Client: The target is a DUF2007 domain-containing protein from Halovibrio.

Target sequence: MTQVVSATYNSTMQAVNAYDELISMDFPREKVFFDKDANVVKVIVPDPGQREAQEMLNRHEPVDVQITPYEE

Starting nanobody, numbered sequentially: QVKLEESGGGLVQAGRSLRLSCAASEHISSFYAMGWFRQAPGKERESVAVIRSSDGSTSYADSVKGRFTISRDNAKKTLYLQMNSLKPEDTAVYYCAAYPKDPSGKTSWGQGTQVTVSS

In silico complex, binder last:
Amino acid sequence: MTQVVSATYNSTMQAVNAYDELISMDFPREKVFFDKDANVVKVIVPDPGQREAQEMLNRHEPVDVQITPYEE
Amino acid sequence: QVKLEESGGGLVQAGRSLRLSCAASEHISSFYAMGWFRQAPGKERESVAVIRSSDGSTSYADSVKGRFTISRDNAKKTLYLQMNSLKPEDTAVYYCAAYPKDPSGKTSWGQGTQVTVSS
């Protein structure tokens, strides 16, 4: 089962740092999304990978982190 | 396209309260979350509060915890921000935002409503 992990940050700088960490950790670029104007970083992961994604995103002190199902 | 329209802003003395509203053109089932942002002059836009579509749980920026409450009325497609104990530092344009379920989608924004807190 595939999920989207979405993190919202208070500042753009936090969001940029979170995005950069995901990319440095070899997450596929086509699975990582950054909406800069909204300070949101999203990553599509299978169930086994969601915990790692959450941990990375939480290191940057998000306002909210949410996991939602993704199909397709 | 999702349309969002904020209202309720104004001039208010420090220590007082305001309630912001955001009318949405779509039911909340179109989004995984909605939220409020604010932008003060010369500063970057910052996230203030988020409410999740799935279970209605809420999250807040540290600067507003205990003072602001995000809520929604699904039947009216309206998002609210109750702002208590306002401070001059809360002066900003406040924006309503809706987060699309499609991960490649862009966040939808309202036009903003000005809140000015005088000392």

Consultant: Every structure and outcome here is a computed prediction, untested by experiment.

Client: What does Ser59Gln/Pro103Trp/Ser104Asp do to the nanobody?

Consultant: It makes a much poorer predicted binder, with no reliable pose. In the starting design, our reference, Ser59 hydrogen-bonds to the target's Asp64 and Val63 backbone. Pro103 nestles among the target's Val4, Phe33, Ile44 and Tyr70, and Ser104 also meets Phe33. Bulk or charge may disrupt that hydrophobic patch, but no single mutation can be blamed.

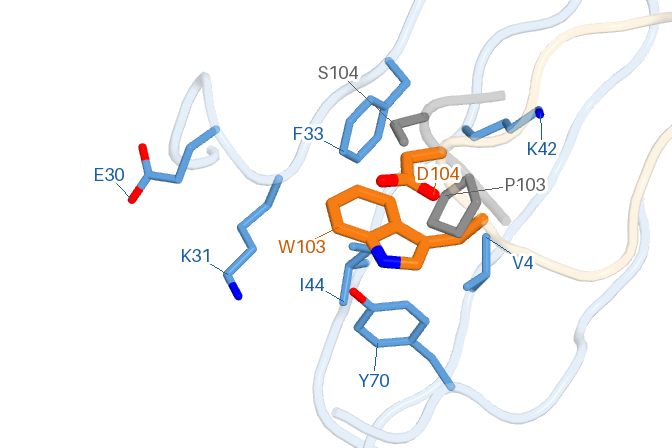
Pro103Trp and Ser104Asp are laid onto the reference pose near target Val4, Phe33, Ile44 and Tyr70, with old side chains gray, new ones orange and target residues blue. Here and below, any dashes link polar atoms that lie close in one sampled model; the text counts only contacts that most of the models share.

Client: What about Ser59Phe alone?

Consultant: This candidate is a far poorer predicted binder and has no convincing placement. Phenylalanine lacks the hydroxyl with which this CDR2 serine can bond to the target, and its ring may crowd target Val63 and Asp64.

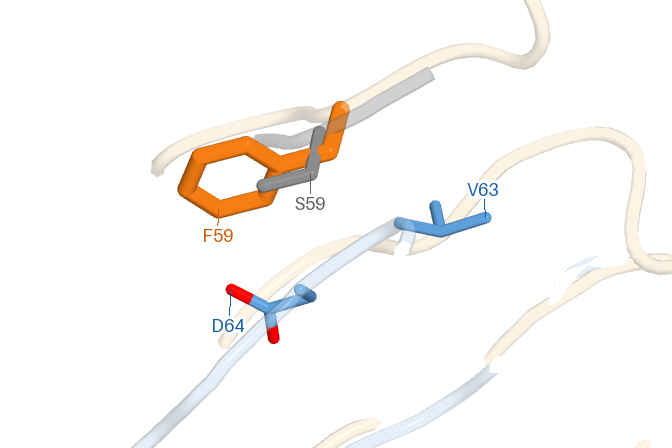
Ser59Phe is shown beside target Val63 and Asp64.

Client: And Tyr32Phe/Ser59Arg/Asp102Arg?

Consultant: Again we get a much poorer predicted binder, its pose uncertain. In the reference, Tyr32 of CDR1 rests against target Ser6 and Gln66, while Asp102 of CDR3 grazes target Lys42. Arginine at 102 could repel that lysine, and at 59 it replaces a compact hydrogen-bonding residue, but the effects cannot be separated.

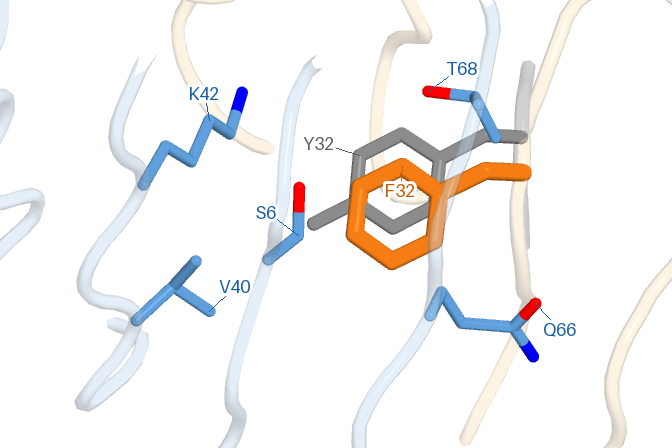
Tyr32Phe is shown with target Ser6, Gln66 and their neighbors.

Client: How does Gly105Asp fare?

Consultant: It is a far poorer predicted binder, and no dependable complex emerges. This CDR3 glycine only brushes the target's Asp35 and Lys42. An added carboxylate might repel Asp35 or disturb the loop, though such light contacts do not establish a cause.

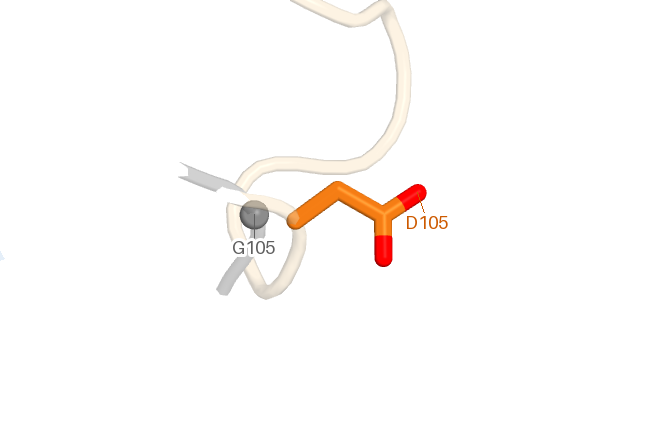
Gly105Asp is laid onto the reference pose, with no target residue near enough to draw.

Client: What happens with Tyr99Ile?

Consultant: The result is a much poorer predicted binder whose position is unresolved. Tyr99, in CDR3, lies against Val40 on a target strand. Isoleucine is hydrophobic too, but short and branched, so it may fail to fill the space of a flat ring.

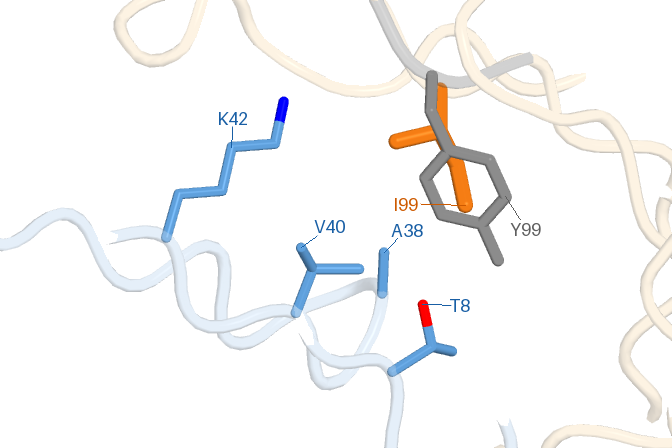
Tyr99Ile is shown near target Thr8, Ala38, Val40 and Lys42.

Client: How about Gly105Leu?

Consultant: Leucine gives a far poorer predicted binder, without a trustworthy pose. It adds no charge beside target Asp35 and Lys42, so repulsion cannot account for both failures here. The starting loop may simply be sensitive to change.

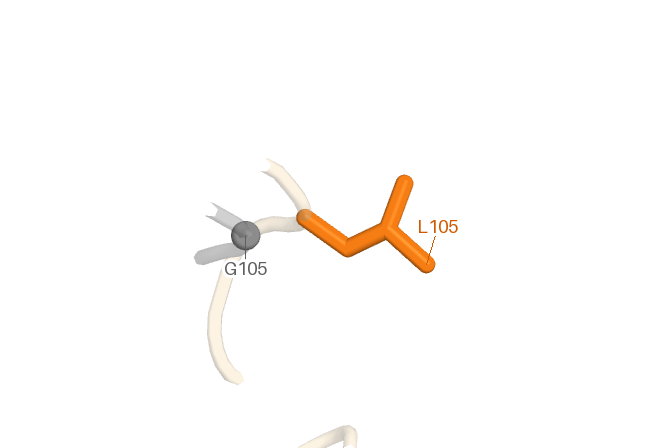
Gly105Leu is superimposed on the reference pose, with no target residue within drawing range.

Client: And Tyr32Phe by itself?

Consultant: Even alone, it is a much poorer predicted binder, and the docking becomes uncertain. Only a hydroxyl is removed. Tyr32 meets target Ser6 and Gln66 through packing, with no evident hydrogen bond, so the contacts leave the size of the loss unexplained. The hydroxyl may suit those polar surroundings.

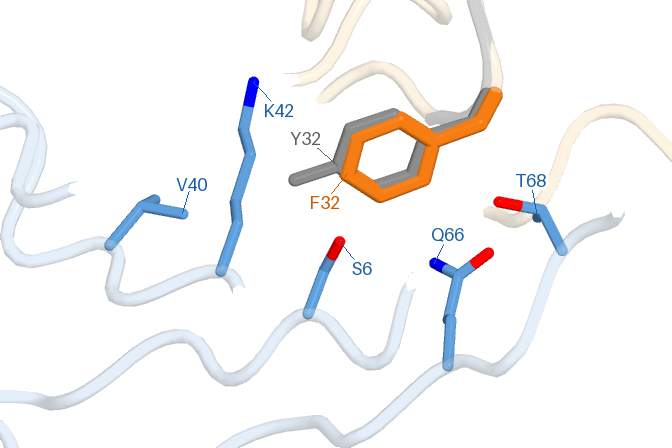
Tyr32Phe appears with target Ser6, Val40, Lys42, Gln66 and Thr68.

Client: What does Arg52Ser/Ser59Met/Ser104Val give?

Consultant: A far poorer predicted binder. Arg52, in CDR2, forms a salt bridge with target Asp64, bonds to the Val65 backbone and leans on Gln66; serine offers only a hydrogen bond to Gln66. Met59 still touches target Val63 and Asp64 but bonds to neither. Val104 keeps the contact with target Phe33, while the binder's Pro103 loses its backbone bond to target Lys42. Stripping Asp64 of both polar partners plausibly contributes.

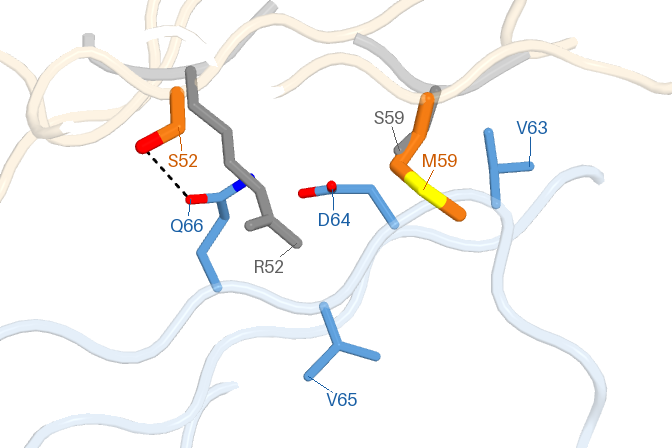
Ser59Met and Arg52Ser are shown along target Val63, Asp64, Val65 and Gln66.

Client: What about Gly105Ala?

Consultant: This too is a much poorer predicted binder, with no settled binding mode. One methyl group is all that is added, and glycine's faint contacts with target Asp35 and Lys42 do not explain why it should matter so much.

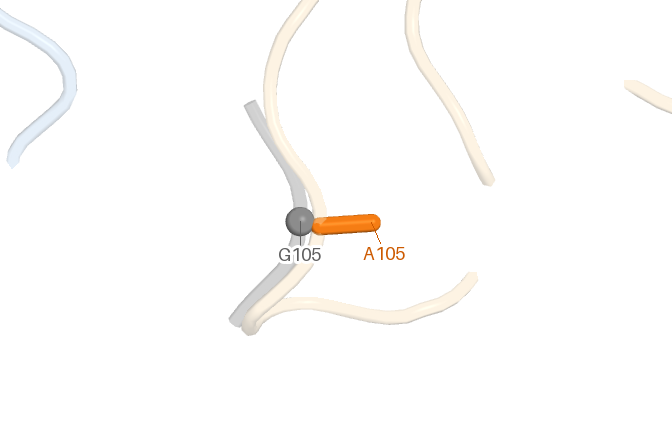
Gly105Ala is shown with no target residue close enough to include.

Client: How does Ser54Arg/Pro100Phe/Thr107Val compare?

Consultant: It comes out as a far poorer predicted binder that cannot be placed with confidence. Ser54 has no consistent target contact, and Pro100 only skims target Lys42, though its ring may brace CDR3. Thr107 bonds to target Asp35 through both backbone and side chain, and touches Ala38. Valine has a similar shape but no hydroxyl, one possible cause among the three mutations.

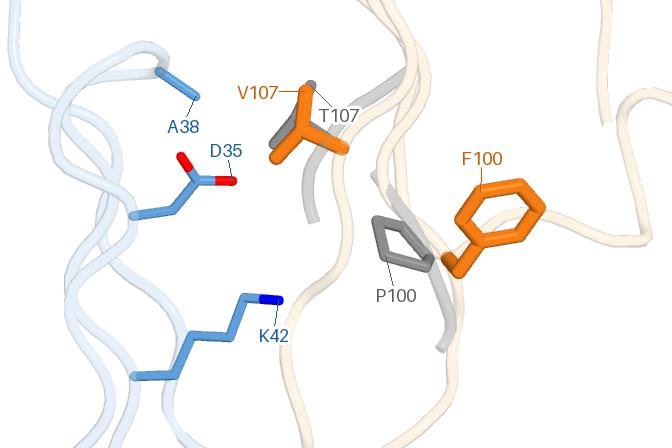
Thr107Val and Pro100Phe are laid onto the reference pose near target Asp35, Ala38 and Lys42.

Client: And Ser59Ala/Tyr99Met/Lys106Asp?

Consultant: That candidate is a poorer predicted binder. Ala59 stays against target Val63 and Asp64 but gives up both hydrogen bonds. Met99 loses the packing on target Val40 and merely grazes Thr8. Asp106 puts a negative charge near target Asp35, which the lysine touched lightly. Together these seem to outweigh a new bond from the binder's Ser47 to the backbone of target Tyr9.

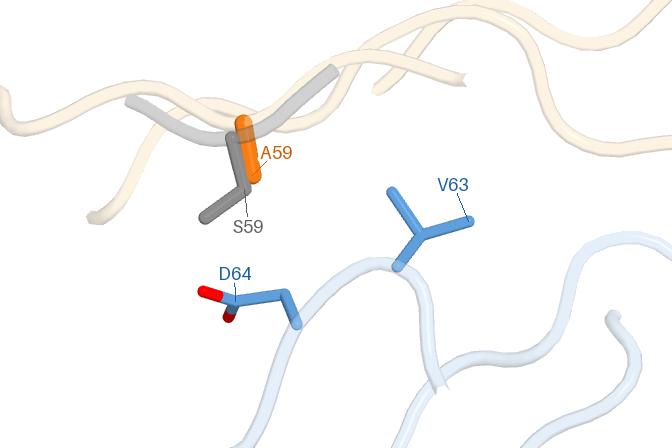
Ser59Ala is shown next to target Val63 and Asp64.

Client: What comes of Arg52Lys/Ser59Ala/Pro100Leu?

Consultant: It is a much poorer predicted binder, lacking a credible pose. Lysine keeps the charge but may not reach both target Asp64 and the Val65 backbone as arginine's broad tip does. Ala59 again removes a hydroxyl, and Leu100 could loosen CDR3 near target Lys42. Any of these might be responsible.

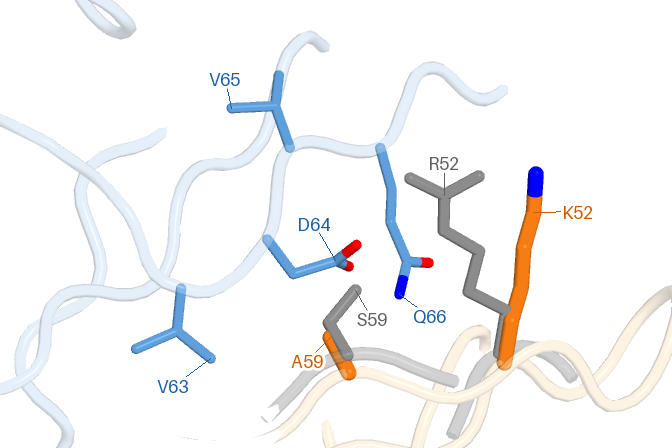
Ser59Ala and Arg52Lys appear beside target Val63, Asp64, Val65 and Gln66.

Client: What about Val50Ile?

Consultant: This is a better predicted binder and becomes the reference. In CDR2, Val50 packs only against target Asp64; isoleucine keeps that contact and also reaches Thr8 on another strand. The binder's framework Phe37 gains contact with target Asn39 as well. The extra carbon probably fills a small gap without displacing the polar groups around Asp64.

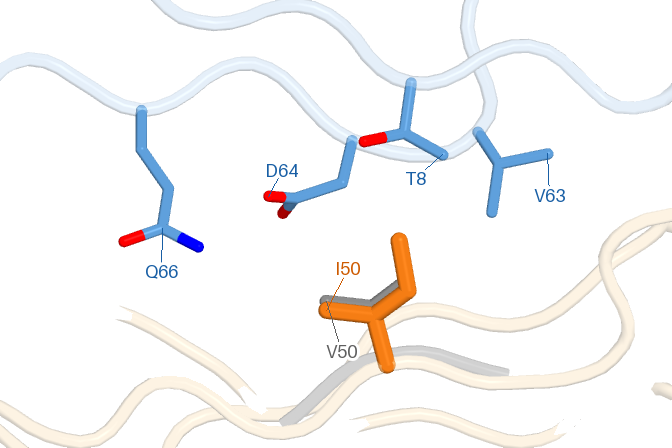
Val50Ile is shown among target Thr8, Val63, Asp64 and Gln66.

Client: And Ala33Gly on that background?

Consultant: It yields a better predicted binder, so the reference now carries Ile50 and Gly33. This CDR1 alanine only brushes target Gln66, and glycine makes no lasting contact. Elsewhere, the binder's Glu44 gains a hydrogen bond to target Thr12, while its Phe37 leaves target Asn39 and its Ser47 loses a backbone-to-backbone bond with target Asn10. The nanobody may settle differently, but these trades do not clearly explain the gain.

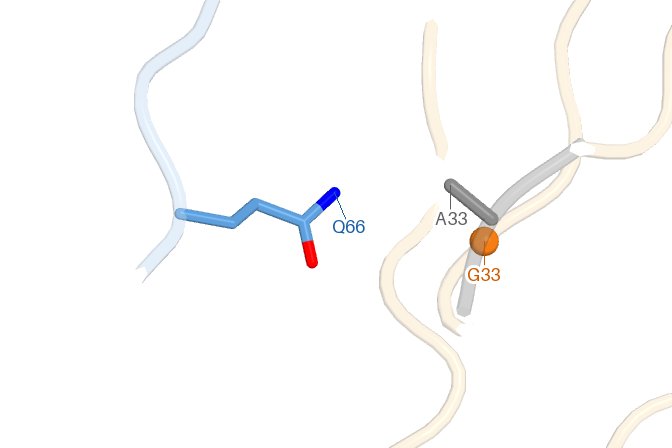
Ala33Gly is shown near target Gln66.

Client: How does Tyr99Phe/Asp102Glu/Gly105Ser do?

Consultant: We get a better predicted binder, and all three mutations join the reference. Glu102, longer than the aspartate that skimmed target Lys42, hydrogen-bonds to target Tyr70. Phe99 keeps a ring, though it only lightly touches target Thr8 and Val40. Ser105 preserves the backbone bond that Gly105 makes to Lys42 by this stage, and the binder's Ser47 gains a bond to target Asn10. No mutation can claim the credit alone, but glycine is evidently not obligatory at 105 in this setting.

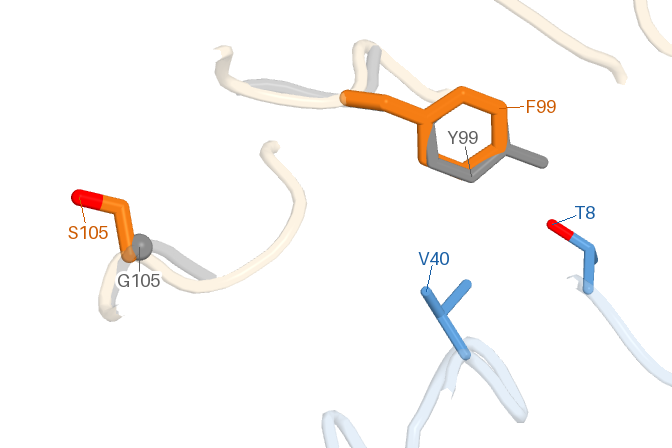
Tyr99Phe and Gly105Ser are shown with target Thr8 and Val40.

Client: What does Tyr32His do?

Consultant: It makes a poorer predicted binder, so tyrosine stays. Histidine hydrogen-bonds to target Gln66 and packs against it and Thr68, but no longer reaches Ser6. The binder's Glu102 gains packing on target Tyr70, while its Ser47 loses a bond to target Asn10. Tyrosine's combination of a large ring and a polar tip may fit better than either replacement.

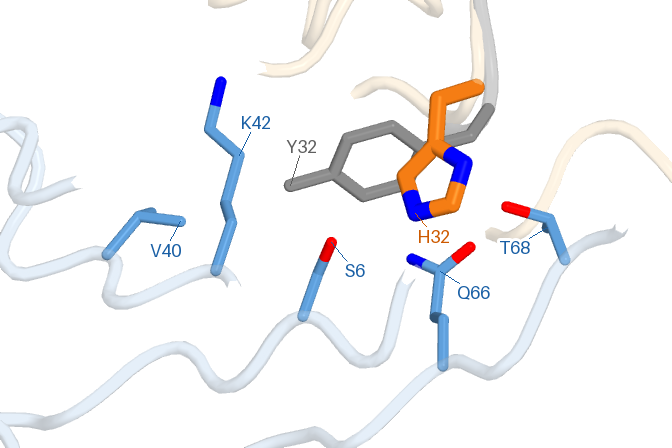
Tyr32His is shown among target Ser6, Val40, Lys42, Gln66 and Thr68.

Client: Which design is best overall?

Consultant: The one carrying Ala33Gly/Val50Ile/Tyr99Phe/Asp102Glu/Gly105Ser. It is a far better predicted binder than the start, and its interface is modelled with confidence.

Final sequence: QVKLEESGGGLVQAGRSLRLSCAASEHISSFYGMGWFRQAPGKERESVAIIRSSDGSTSYADSVKGRFTISRDNAKKTLYLQMNSLKPEDTAVYYCAAFPKEPSSKTSWGQGTQVTVSS

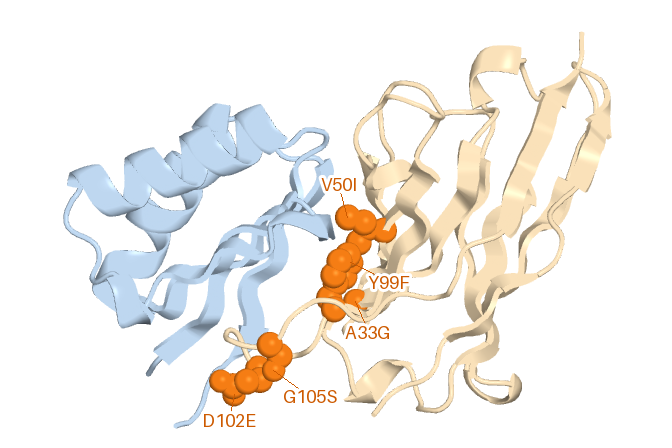
The whole final complex shows the target in pale blue, the binder in pale orange and side chains changed from the start as orange spheres.

Client: What does this target want from a binder?

Consultant: The predictions favor polar partners for its aspartates and compact packing nearby. Target Asp64 pairs with the binder's positive Arg52 and small, hydroxyl-bearing Ser59, while Ile50 spans Asp64 and Thr8. Target Asp35 takes hydrogen bonds from Thr107 and contact from Lys106. The target's Val4, Phe33, Ile44 and Tyr70 receive Pro103, with the longer acid Glu102 bonding to Tyr70 and the CDR3 backbone to target Lys42.

They also favor tyrosine at binder position 32 against target Ser6 and Gln66, glycine at 33, and probably an aromatic ring at 99. The framework contributes too: Glu44, Glu46 and Ser47 supply polar contacts to the target's Asn10 to Thr12 stretch, and aromatic Phe37 and Trp109 cover target Ala38.

The predictions disfavor phenylalanine at 59, phenylalanine or histidine at 32, isoleucine at 99, and aspartate, leucine or alanine at 105, at least in the starting loop. On weaker evidence from combined mutations, they also argue against replacing Arg52, Pro100, Pro103 or Thr107, or placing negative charge beside target Asp35.